# Swapping side chains in a nanobody against RecU

The target is the Holliday junction resolvase RecU: MNYPNGKPYSKNKPLDGRKSSPFSSNIEYGGRGMTLEKDIEQSNTFYLKSGIAVIHKKPTPVQIVNVHYPKRSKAVINEAYFRTPSTTDYNGVYNGYYIDFEAKETKNKTSFPLNNIHAHQVEHMKNTYHQKGIVFLMIRFKSLDEVYLLPYSKFEKYWQRYINNIKKSITVEEIRKNGYHIPYQYQPRLNYLKAVDKLILDESEDRV

The starting nanobody, numbered sequentially along its chain: EVQLVESGGGLVQAGGSLRLSCVASGITFGNHLTAWYRQPPGNERDWVATIISFSEFYADSVKGRFTVSRDNAKNTLYLQMNSLEPEDTATYYCWDRRNKIWGQGTLVTVSS

Predicted starting complex, target first:
């Protein structure tokens, strides 16, 4: 593995001709064929190496059931269960701010279903926000190839609408209005911290 | 030991231009939030412009006329002020959020 930046290992990846489209000047080496998670990890690696931010994915929550010791120096987990997530997937520090966010994809072209988010994760986001954390959702509409940062401050009302059984989703239009679009680019793959810069300033009266 | 020093203020005619500098010593600006504020005579300190890692932001009153920039090799924050108006008359201060320090200020006077 010659590139620690998380590039895909496709034998034909760079020669697929995707960058020569005559009808789109904004086509970059986008997220086609990559998960949102991989794009975020590539961006986080760039931020760390550049001294810009320290942001990581939290460990996957598991409950260990059975451990085997084939040697004294080595434990092997034979059986574990996935646990329900109690917090968001990512956290870190950027310019002295605590960053905490969840990343989700949907194939739906018109809305983001809220059943994709656990109530425990929303409670964590709420508690973190009240401690002055920078809290948001990163949402990819996979069929549209569009990524948005939706601040917790804007998300909260849609979550209340959901738990009150009024509506089970947030429309793409609502996300475009209340969120920040994150275009794909060369490096970092998703410069979501540029959207965080905008969020910080837009909320400065409440946070400075 | 740790300080921010502004320079480049002075008297200028309306419509003119000035470039302010803020040199940091004992700390490094880097990619951190740094900003320009100004205090008009007899008034409170007002936000002017902010630069962060990827973004620059401006107060509505200065948008299109002022440009904030940073040269990390020189550890210097700049404010390019164009199309100056008498209402821009103020002492201009450099602010570093990470270390929570202010500069001493540089006076800008814009005459009619």
């Amino acid at each position: 593995m010659n590139y620690p930046n998380g590039k895909p290992y496709s034998k034909n990846k760079p020669l697929d001709g995707r960058k020569s489209s005559p009808f789109s000047s904004n086509i970059e080496y986008g997220g086609r064929g990559m998960t949102l998670e991989k794009d975020i990890e590539q961006s986080n690696t760039f931020y760390l190496k550049s001294g810009i931010a320290v942001i990581h994915k939290k460990p996957t929550p598991v409950q260990i059931v059975n451990v085997h010791y084939p040697k004294r120096s080595k434990a092997v987990i034979n059986e574990a269960y996935f646990r329900t997530p109690s917090t968001t997937d990512y956290n870190g520090v950027y310019n002295g701010y605590y960053i905490d966010f969840e990343a989700k994809e949907t194939k739906n072209k018109t809305s983001f279903p809220l059943n994709n988010i656990h109530a425990h994760q929303v409670e964590h986001m709420k508690n973190t926000y009240h401690q002055k954390g920078i809290v948001f959702l990163m949402i990819r509409f996979k069929s549209l190839d569009e990524v948005y940062l939706l601040p917790y401050s804007k998300f909260e009302k849609y979550w209340q609408r959901y738990i009150n059984n009024i509506k089970k989703s947030i429309t793409v239009e609502e996300i475009r209005k209340n969120g920040y679009h994150i275009p794909y680019q060369y490096q970092p793959r998703l410069n979501y911290l540029k959207a965080v810069d905008k969020l910080i300033l837009d909320e400065s009266e409440d946070r400075v | 030991e740790v300080q921010l020093v502004e320079s480049g203020g002075g008297l200028v005619q309306a419509g003119g231009s000035l470039r302010l500098s803020c040199v940091a010593s004992g700390i490094t600006f880097g990619n951190h939030l740094t900003a320009w504020y100004r205090q008009p005579p007899g008034n409170e300190r007002d936000w002017v412009a902010t630069i962060i890692s990827f973004s620059e932001f401006y107060a509505d009153s200065v948008k299109g006329r002022f440009t904030v920039s940073r040269d990390n090799a020189k550890n210097t924050l700049y404010l390019q002020m164009n199309s100056l108006e008498p209402e821009d008359t103020a002492t201009y201060y450099c602010w570093d959020r990470r270390n929570k320090i202010w500069g001493q200020g540089t006076l800008v006077t814009v005459s009619s």

All structures and binding outcomes here are computed, not measured.

## Trial 1: Thr50Tyr

Problem: Is Thr50Tyr favourable or unfavourable for binding?

Solution: Strongly unfavourable, by prediction. Binder Thr50, in CDR2, has no stable contact with the target, and with tyrosine there the complex cannot be modelled reliably. The large ring may simply not fit. The starting sequence remains the working design.

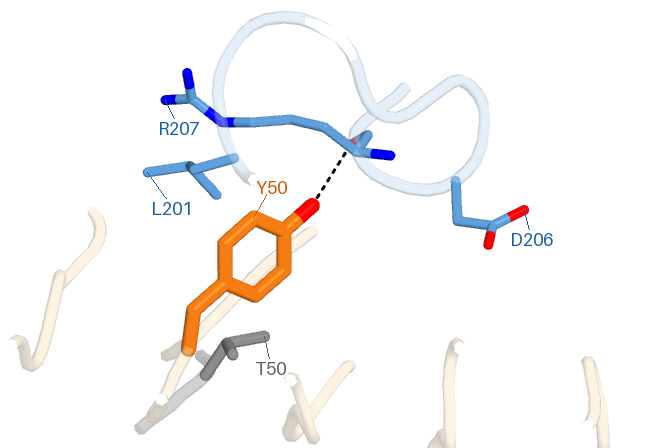
Thr50Tyr near target Leu201, Asp206 and Arg207, with the old side chain gray, the new one orange and target residues blue. The close-ups each come from a single predicted structure, whose polar contacts are dashed; the description keeps to bonds found in a majority of the models.

## Trial 2: Ile52Asp + Phe57Ile

Problem: Is binding impaired by Ile52Asp + Phe57Ile?

Solution: Yes, predicted binding is severely impaired. Both original CDR2 residues rest against target Asp197, and binder Phe57 also reaches target Lys198 and Leu201. The variant finds no convincing placement and is dropped. Repulsion between the two aspartates is plausible, but neither swap is tested alone.

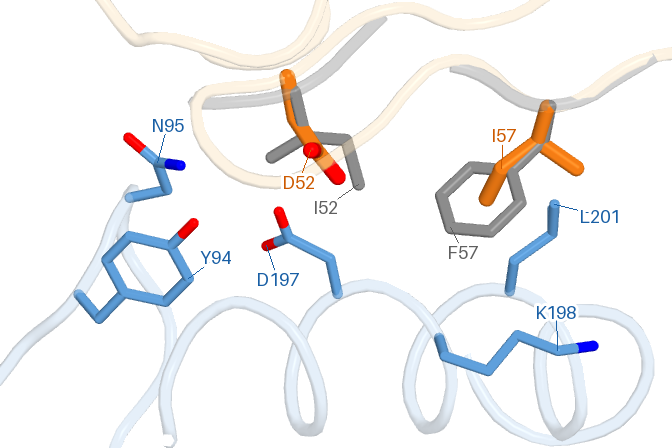
Ile52Asp + Phe57Ile overlaid on the earlier pose, with target Tyr94, Asn95, Asp197, Lys198 and Leu201.

## Trial 3: Arg97Gln

Problem: Could you tell me whether Arg97Gln improves affinity?

Solution: No, predicted affinity drops. Binder Arg97, in CDR3, lies against target Tyr97 and hydrogen-bonds to it. Glutamine only grazes target Tyr97 and Ser204, suggesting that arginine's reach or charge matters. Arginine stays.

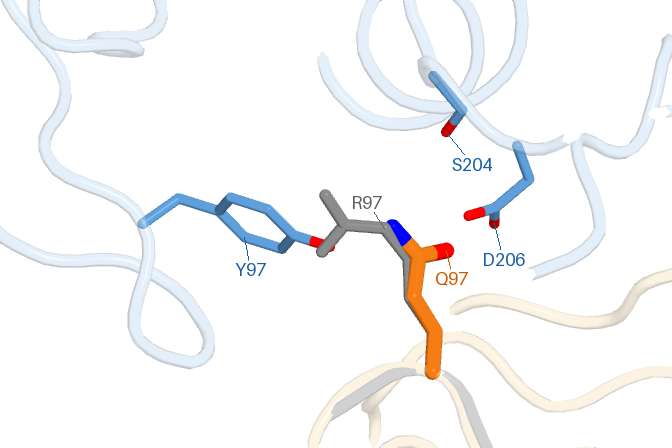
Arg97Gln, with the old binder overlaid on the new pose, beside target Tyr97, Ser204 and Asp206.

## Trial 4: Phe54Tyr + Arg97Lys

Problem: Could Phe54Tyr + Arg97Lys boost binding?

Solution: No, binding is expected to fall sharply. Binder Phe54, in CDR2, nestles among target Tyr47, Ile52, Asn191, Leu193 and Lys194, while binder Arg97 holds target Tyr97. The variant has no dependable pose and is discarded. The added hydroxyl may crowd the pocket, or lysine may replace arginine poorly.

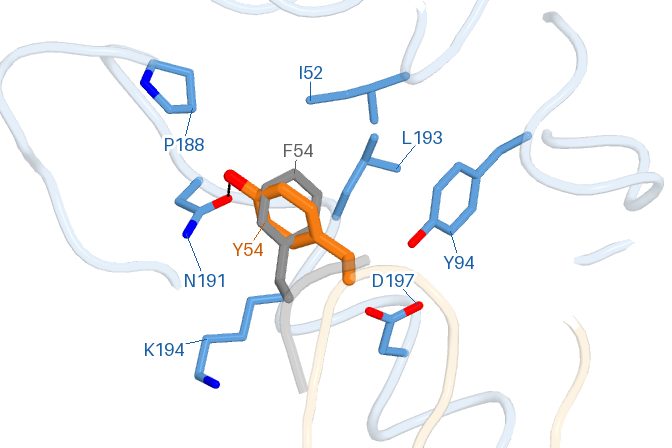
Phe54Tyr among target Ile52, Asn191, Leu193, Lys194 and Asp197.

## Trial 5: Ser53Thr + Phe57Arg

Problem: Does Ser53Thr + Phe57Arg damage the interface?

Solution: No, predicted binding benefits. In CDR2, binder Thr53 keeps serine's hydrogen bonds to target Tyr94 and Asn95, adding contact with target Ile52 and a backbone hydrogen bond to target Asp197. Binder Arg57 still touches target Leu201, and trades the ring's other contacts for a salt bridge to target Asp202.

Nearby, binder Ile52 gains contact with target Ile200, while binder Ser55 loses a hydrogen bond to target Asp197. The extra methyl group, the new charge or both could explain the gain. Both swaps enter the working design.

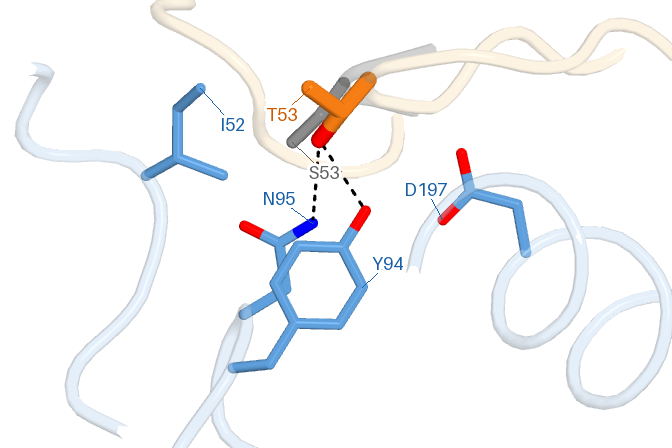
Ser53Thr beside target Ile52, Tyr94, Asn95 and Asp197.

## Trial 6: Leu33Phe + Arg57Glu

Problem: Is Leu33Phe + Arg57Glu favourable or unfavourable?

Solution: Unfavourable, by prediction. Binder residue 33, in CDR1, goes from skimming target Tyr97 to resting on target Ile200. Binder Glu57 still meets target Leu201 but loses the salt bridge. An acid near target Asp202 may be unwelcome, though the new ring could also contribute. Neither swap is kept.

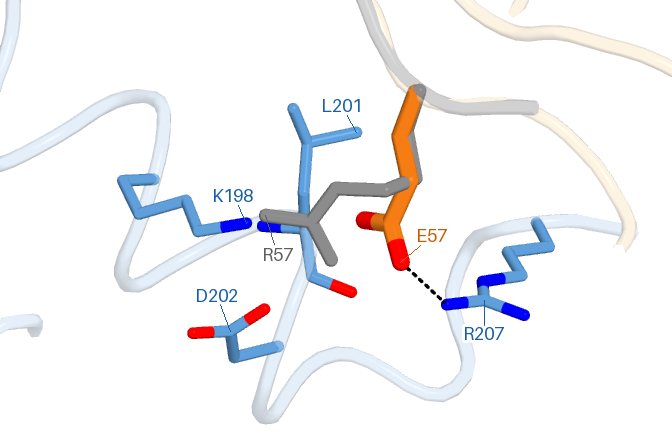
Arg57Glu near target Lys198, Leu201, Asp202 and Arg207.

## Trial 7: His32Asn + Ile52His

Problem: Is binding impaired by His32Asn + Ile52His?

Solution: Yes, modelled binding is impaired. In CDR1, Asn32 loses histidine's hydrogen bond to target Asn95. Binder His52 forms hydrogen bonds to target Asn95 and Asp197 but gives up isoleucine's contacts with target Ile200 and Leu201. The new polar contacts apparently cannot repay these losses, and the pair is dropped.

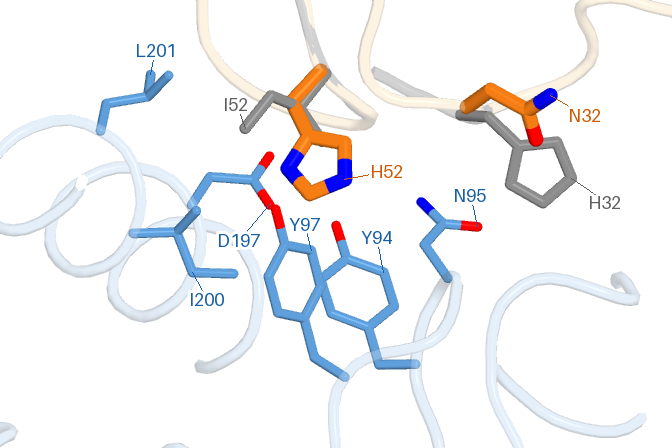
His32Asn + Ile52His with target Tyr94, Asn95, Asp197, Ile200 and Leu201.

## Trial 8: Ala35Gly + Thr50Pro

Problem: Can you tell me whether Ala35Gly + Thr50Pro improves affinity?

Solution: No, predicted affinity is steady. Binder residue 35 has no lasting target contact in either form. Binder Thr50 by now touches target Leu201, as does the similarly compact proline. Binder His32 loses its hydrogen bond and binder Arg57 nears the like-charged target Arg207, with no evident net cost. The working design is unchanged.

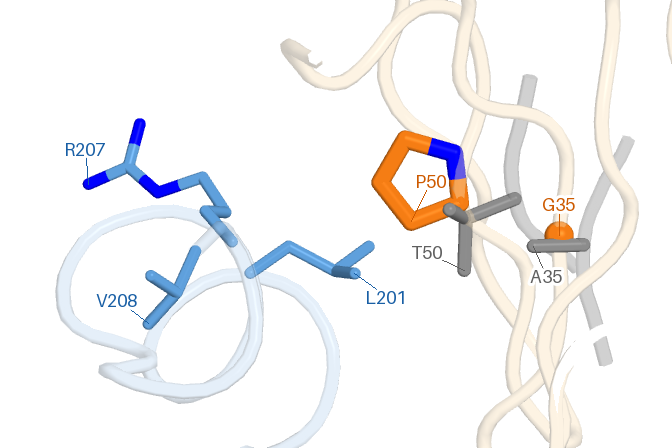
Ala35Gly + Thr50Pro with target Leu201, Arg207 and Val208.

## Trial 9: Ser55Arg

Problem: Could Ser55Arg strengthen binding?

Solution: No, it is predicted to weaken binding greatly. Binder Ser55, in CDR2, sits against target Asp197 and hydrogen-bonds to the backbone of target Lys194. Arginine keeps both interactions but also presses against target Lys194 and Lys198. A long, positive side chain probably sits poorly beside two lysines, and the swap is rejected.

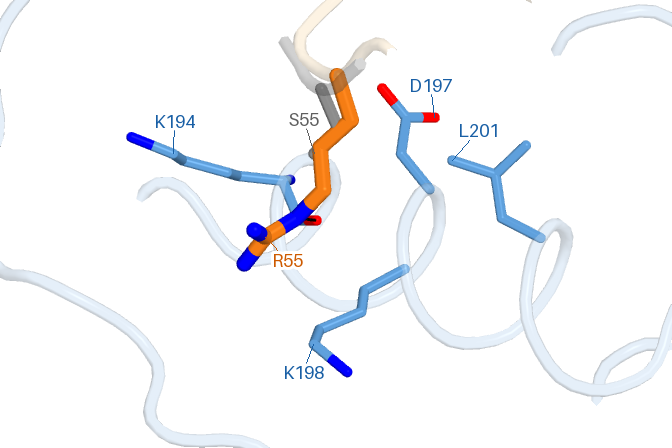
Ser55Arg beside target Lys194, Asp197, Lys198 and Leu201.

## Trial 10: Thr53Asn + Arg57Phe

Problem: Would Thr53Asn + Arg57Phe damage the interface?

Solution: Yes, computed binding suffers badly. Binder Asn53 holds target Tyr94 but loses threonine's links to target Ile52, Asn95 and Asp197. Binder Phe57 regains its original packing at the expense of the salt bridge, and binder His32 loses its hydrogen bond to target Asn95. The thinner polar network may explain the fall. Both swaps are dropped.

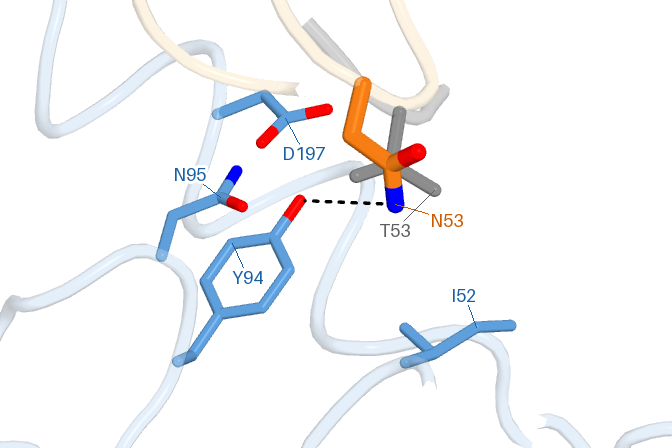
Thr53Asn beside target Ile52, Tyr94, Asn95 and Asp197.

## Trial 11: Glu56Asp + Arg57Ser

Problem: Is Glu56Asp + Arg57Ser favourable or unfavourable?

Solution: Neither; the prediction looks neutral. Either acid at binder position 56 merely brushes target Leu201. Binder Ser57 stays against that leucine without the salt bridge, while binder Tyr37 gains a hydrogen bond to the backbone of target Arg207. The bridge therefore seems dispensable, at least in this pairing. The working design stands.

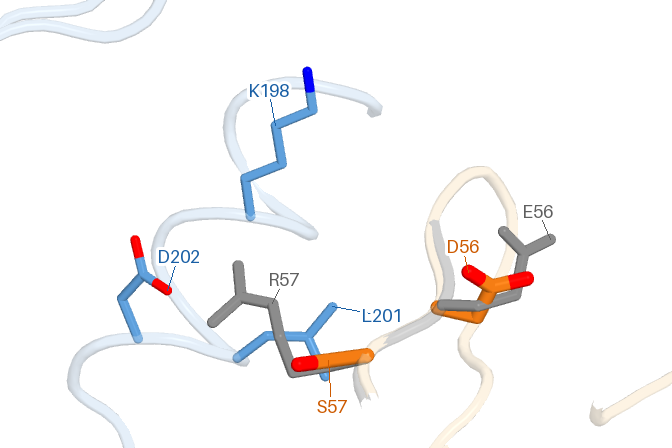
Glu56Asp + Arg57Ser near target Lys198, Leu201 and Asp202.

## Trial 12: Leu33Tyr + Arg57Tyr

Problem: Is binding impaired by Leu33Tyr + Arg57Tyr?

Solution: Yes, it is predicted to be. Unlike leucine, binder Tyr33 lies against target Ile200, Leu201 and Ser204. Binder Tyr57 exchanges the salt bridge for a hydrogen bond to the backbone of target Lys198. Meanwhile binder Ile52 loses target Ile200 and Leu201, so the rings may displace useful packing. Neither is kept.

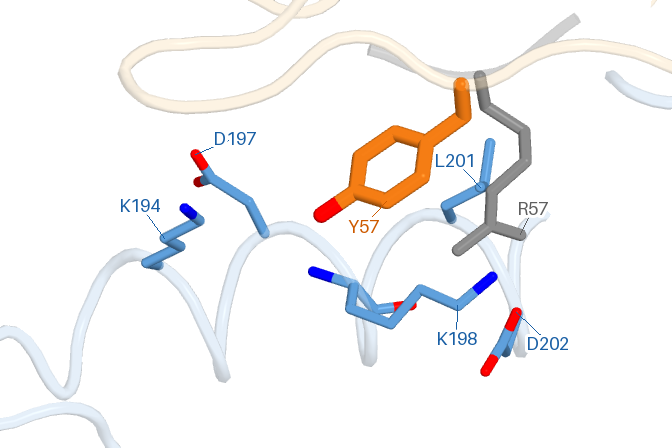
Arg57Tyr near target Lys194, Asp197, Lys198, Leu201 and Asp202.

## Trial 13: Glu56Thr

Problem: Would you say that Glu56Thr improves affinity?

Solution: No, computed affinity stays level. Threonine, like glutamate, makes only glancing contact with target Leu201, so charge at this CDR2 position seems to matter little. The working design keeps Glu56.

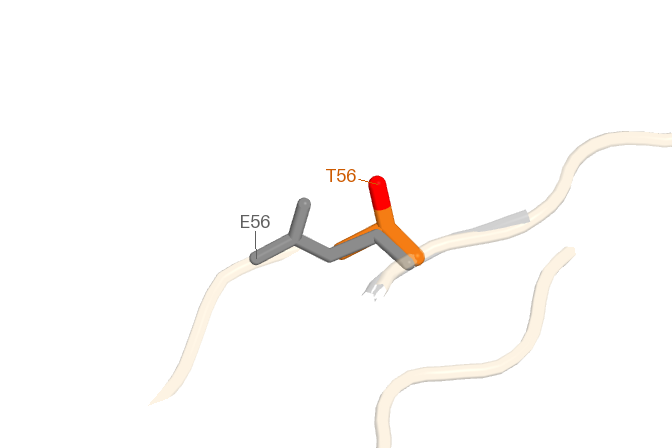
Glu56Thr, with no target residue close enough to draw.

## Trial 14: Ser55Val

Problem: Could Ser55Val boost binding?

Solution: Yes, it boosts predicted binding. Valine gives up serine's hydrogen bonds and settles against target Asp197, Lys198 and Leu201. Binder His32 and Phe54 gain packing against target Asn95 and Asp197, respectively. A compact nonpolar group seems to suit this helix face better than serine's hydroxyl or arginine's long, charged chain. Val55 joins the working design.

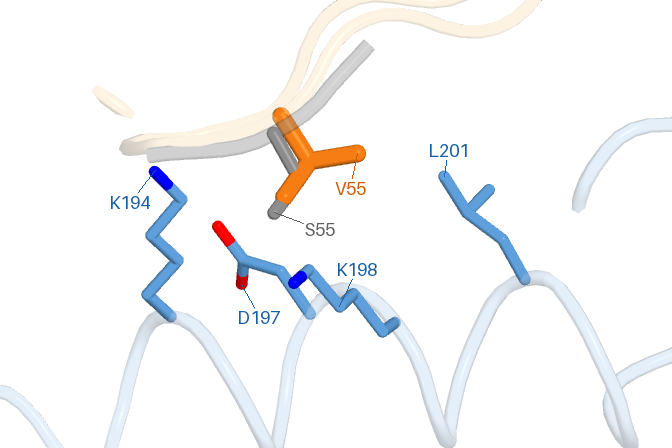
Ser55Val beside target Lys194, Asp197, Lys198 and Leu201.

## Trial 15: Phe54Glu + Arg57Ile

Problem: Can you tell whether Phe54Glu + Arg57Ile damages the interface?

Solution: Yes, predicted binding suffers severely. The binder loses both the ring in the pocket around target Leu193 and the charge that pairs with target Asp202, and no reliable complex emerges. Burying an acid is probably costly, although that swap is not isolated. The pair is discarded.

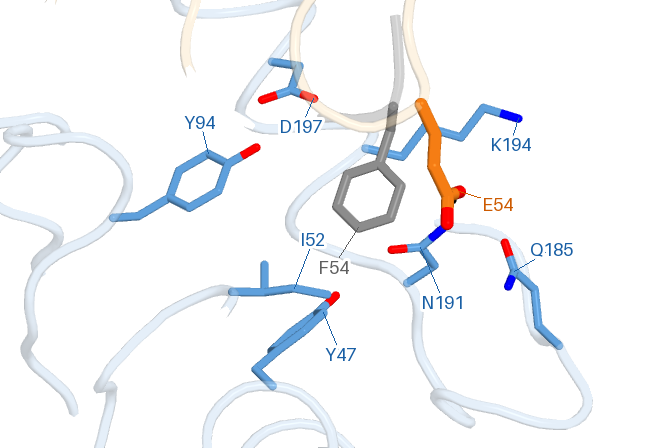
Phe54Glu among target Tyr47, Ile52, Asn191, Lys194 and Asp197.

## Trial 16: Thr34Gln + Lys100Arg

Problem: Is Thr34Gln + Lys100Arg favourable or unfavourable?

Solution: Favourable, by prediction. Neither position, in CDR1 and CDR3 respectively, has a stable target contact before or after, so direct contacts do not explain the gain. Elsewhere, binder Leu33 now meets target Asp206, and binder Trp47 and Arg57 meet target Val208. Binder Tyr37 lets go of that valine, and Trp47 leaves target Arg207. The effect may be indirect. Both swaps are kept.

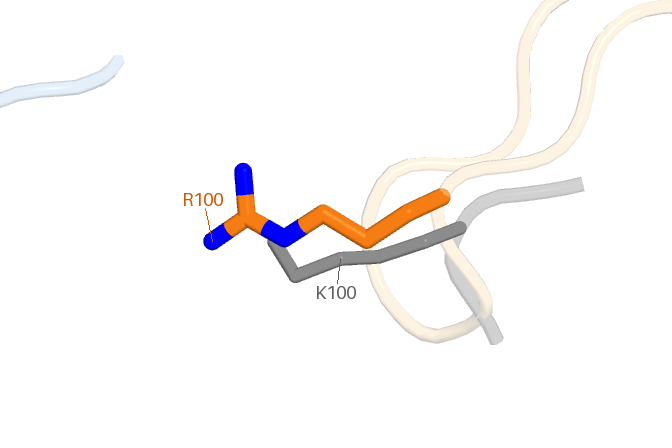
Lys100Arg, with no target residue near enough to show.

## The resulting design

The best design carries Thr34Gln + Ser53Thr + Ser55Val + Phe57Arg + Lys100Arg and is predicted to bind far better than the start.

Its sequence: EVQLVESGGGLVQAGGSLRLSCVASGITFGNHLQAWYRQPPGNERDWVATIITFVERYADSVKGRFTVSRDNAKNTLYLQMNSLEPEDTATYYCWDRRNRIWGQGTLVTVSS

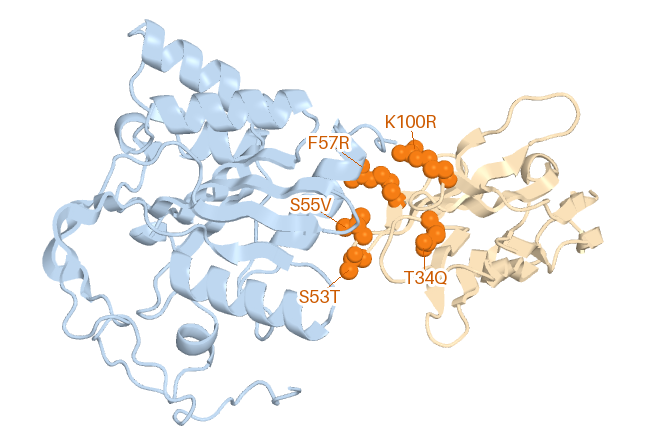
The whole final complex, with the target pale blue, the binder pale orange and side chains changed from the start as orange spheres.

## What RecU wants from a binder

The predictions favour an interface carried by CDR2: hydrophobic Ile52 against target Asp197 and Leu201, Thr53 hydrogen-bonded to target Tyr94 and Asn95, aromatic Phe54 in its pocket, and small, nonpolar Val55 on the helix. Binder Arg57 pairs with target Asp202, though serine appears tolerable. In support, binder Asn31 and His32 engage target Asn95, and the long, positive binder Arg97 reaches target Tyr97 and Asp206.

On the binder, the predictions argue against tyrosine at 50, arginine at 55 and glutamine at 97. Paired swaps also cast doubt on polar replacements at 52 and 54, asparagine at 53, rings at 33 and an acid at 57. Overall, they favour close-fitting side chains that preserve their neighbours' contacts over bulk that merely touches more of the target.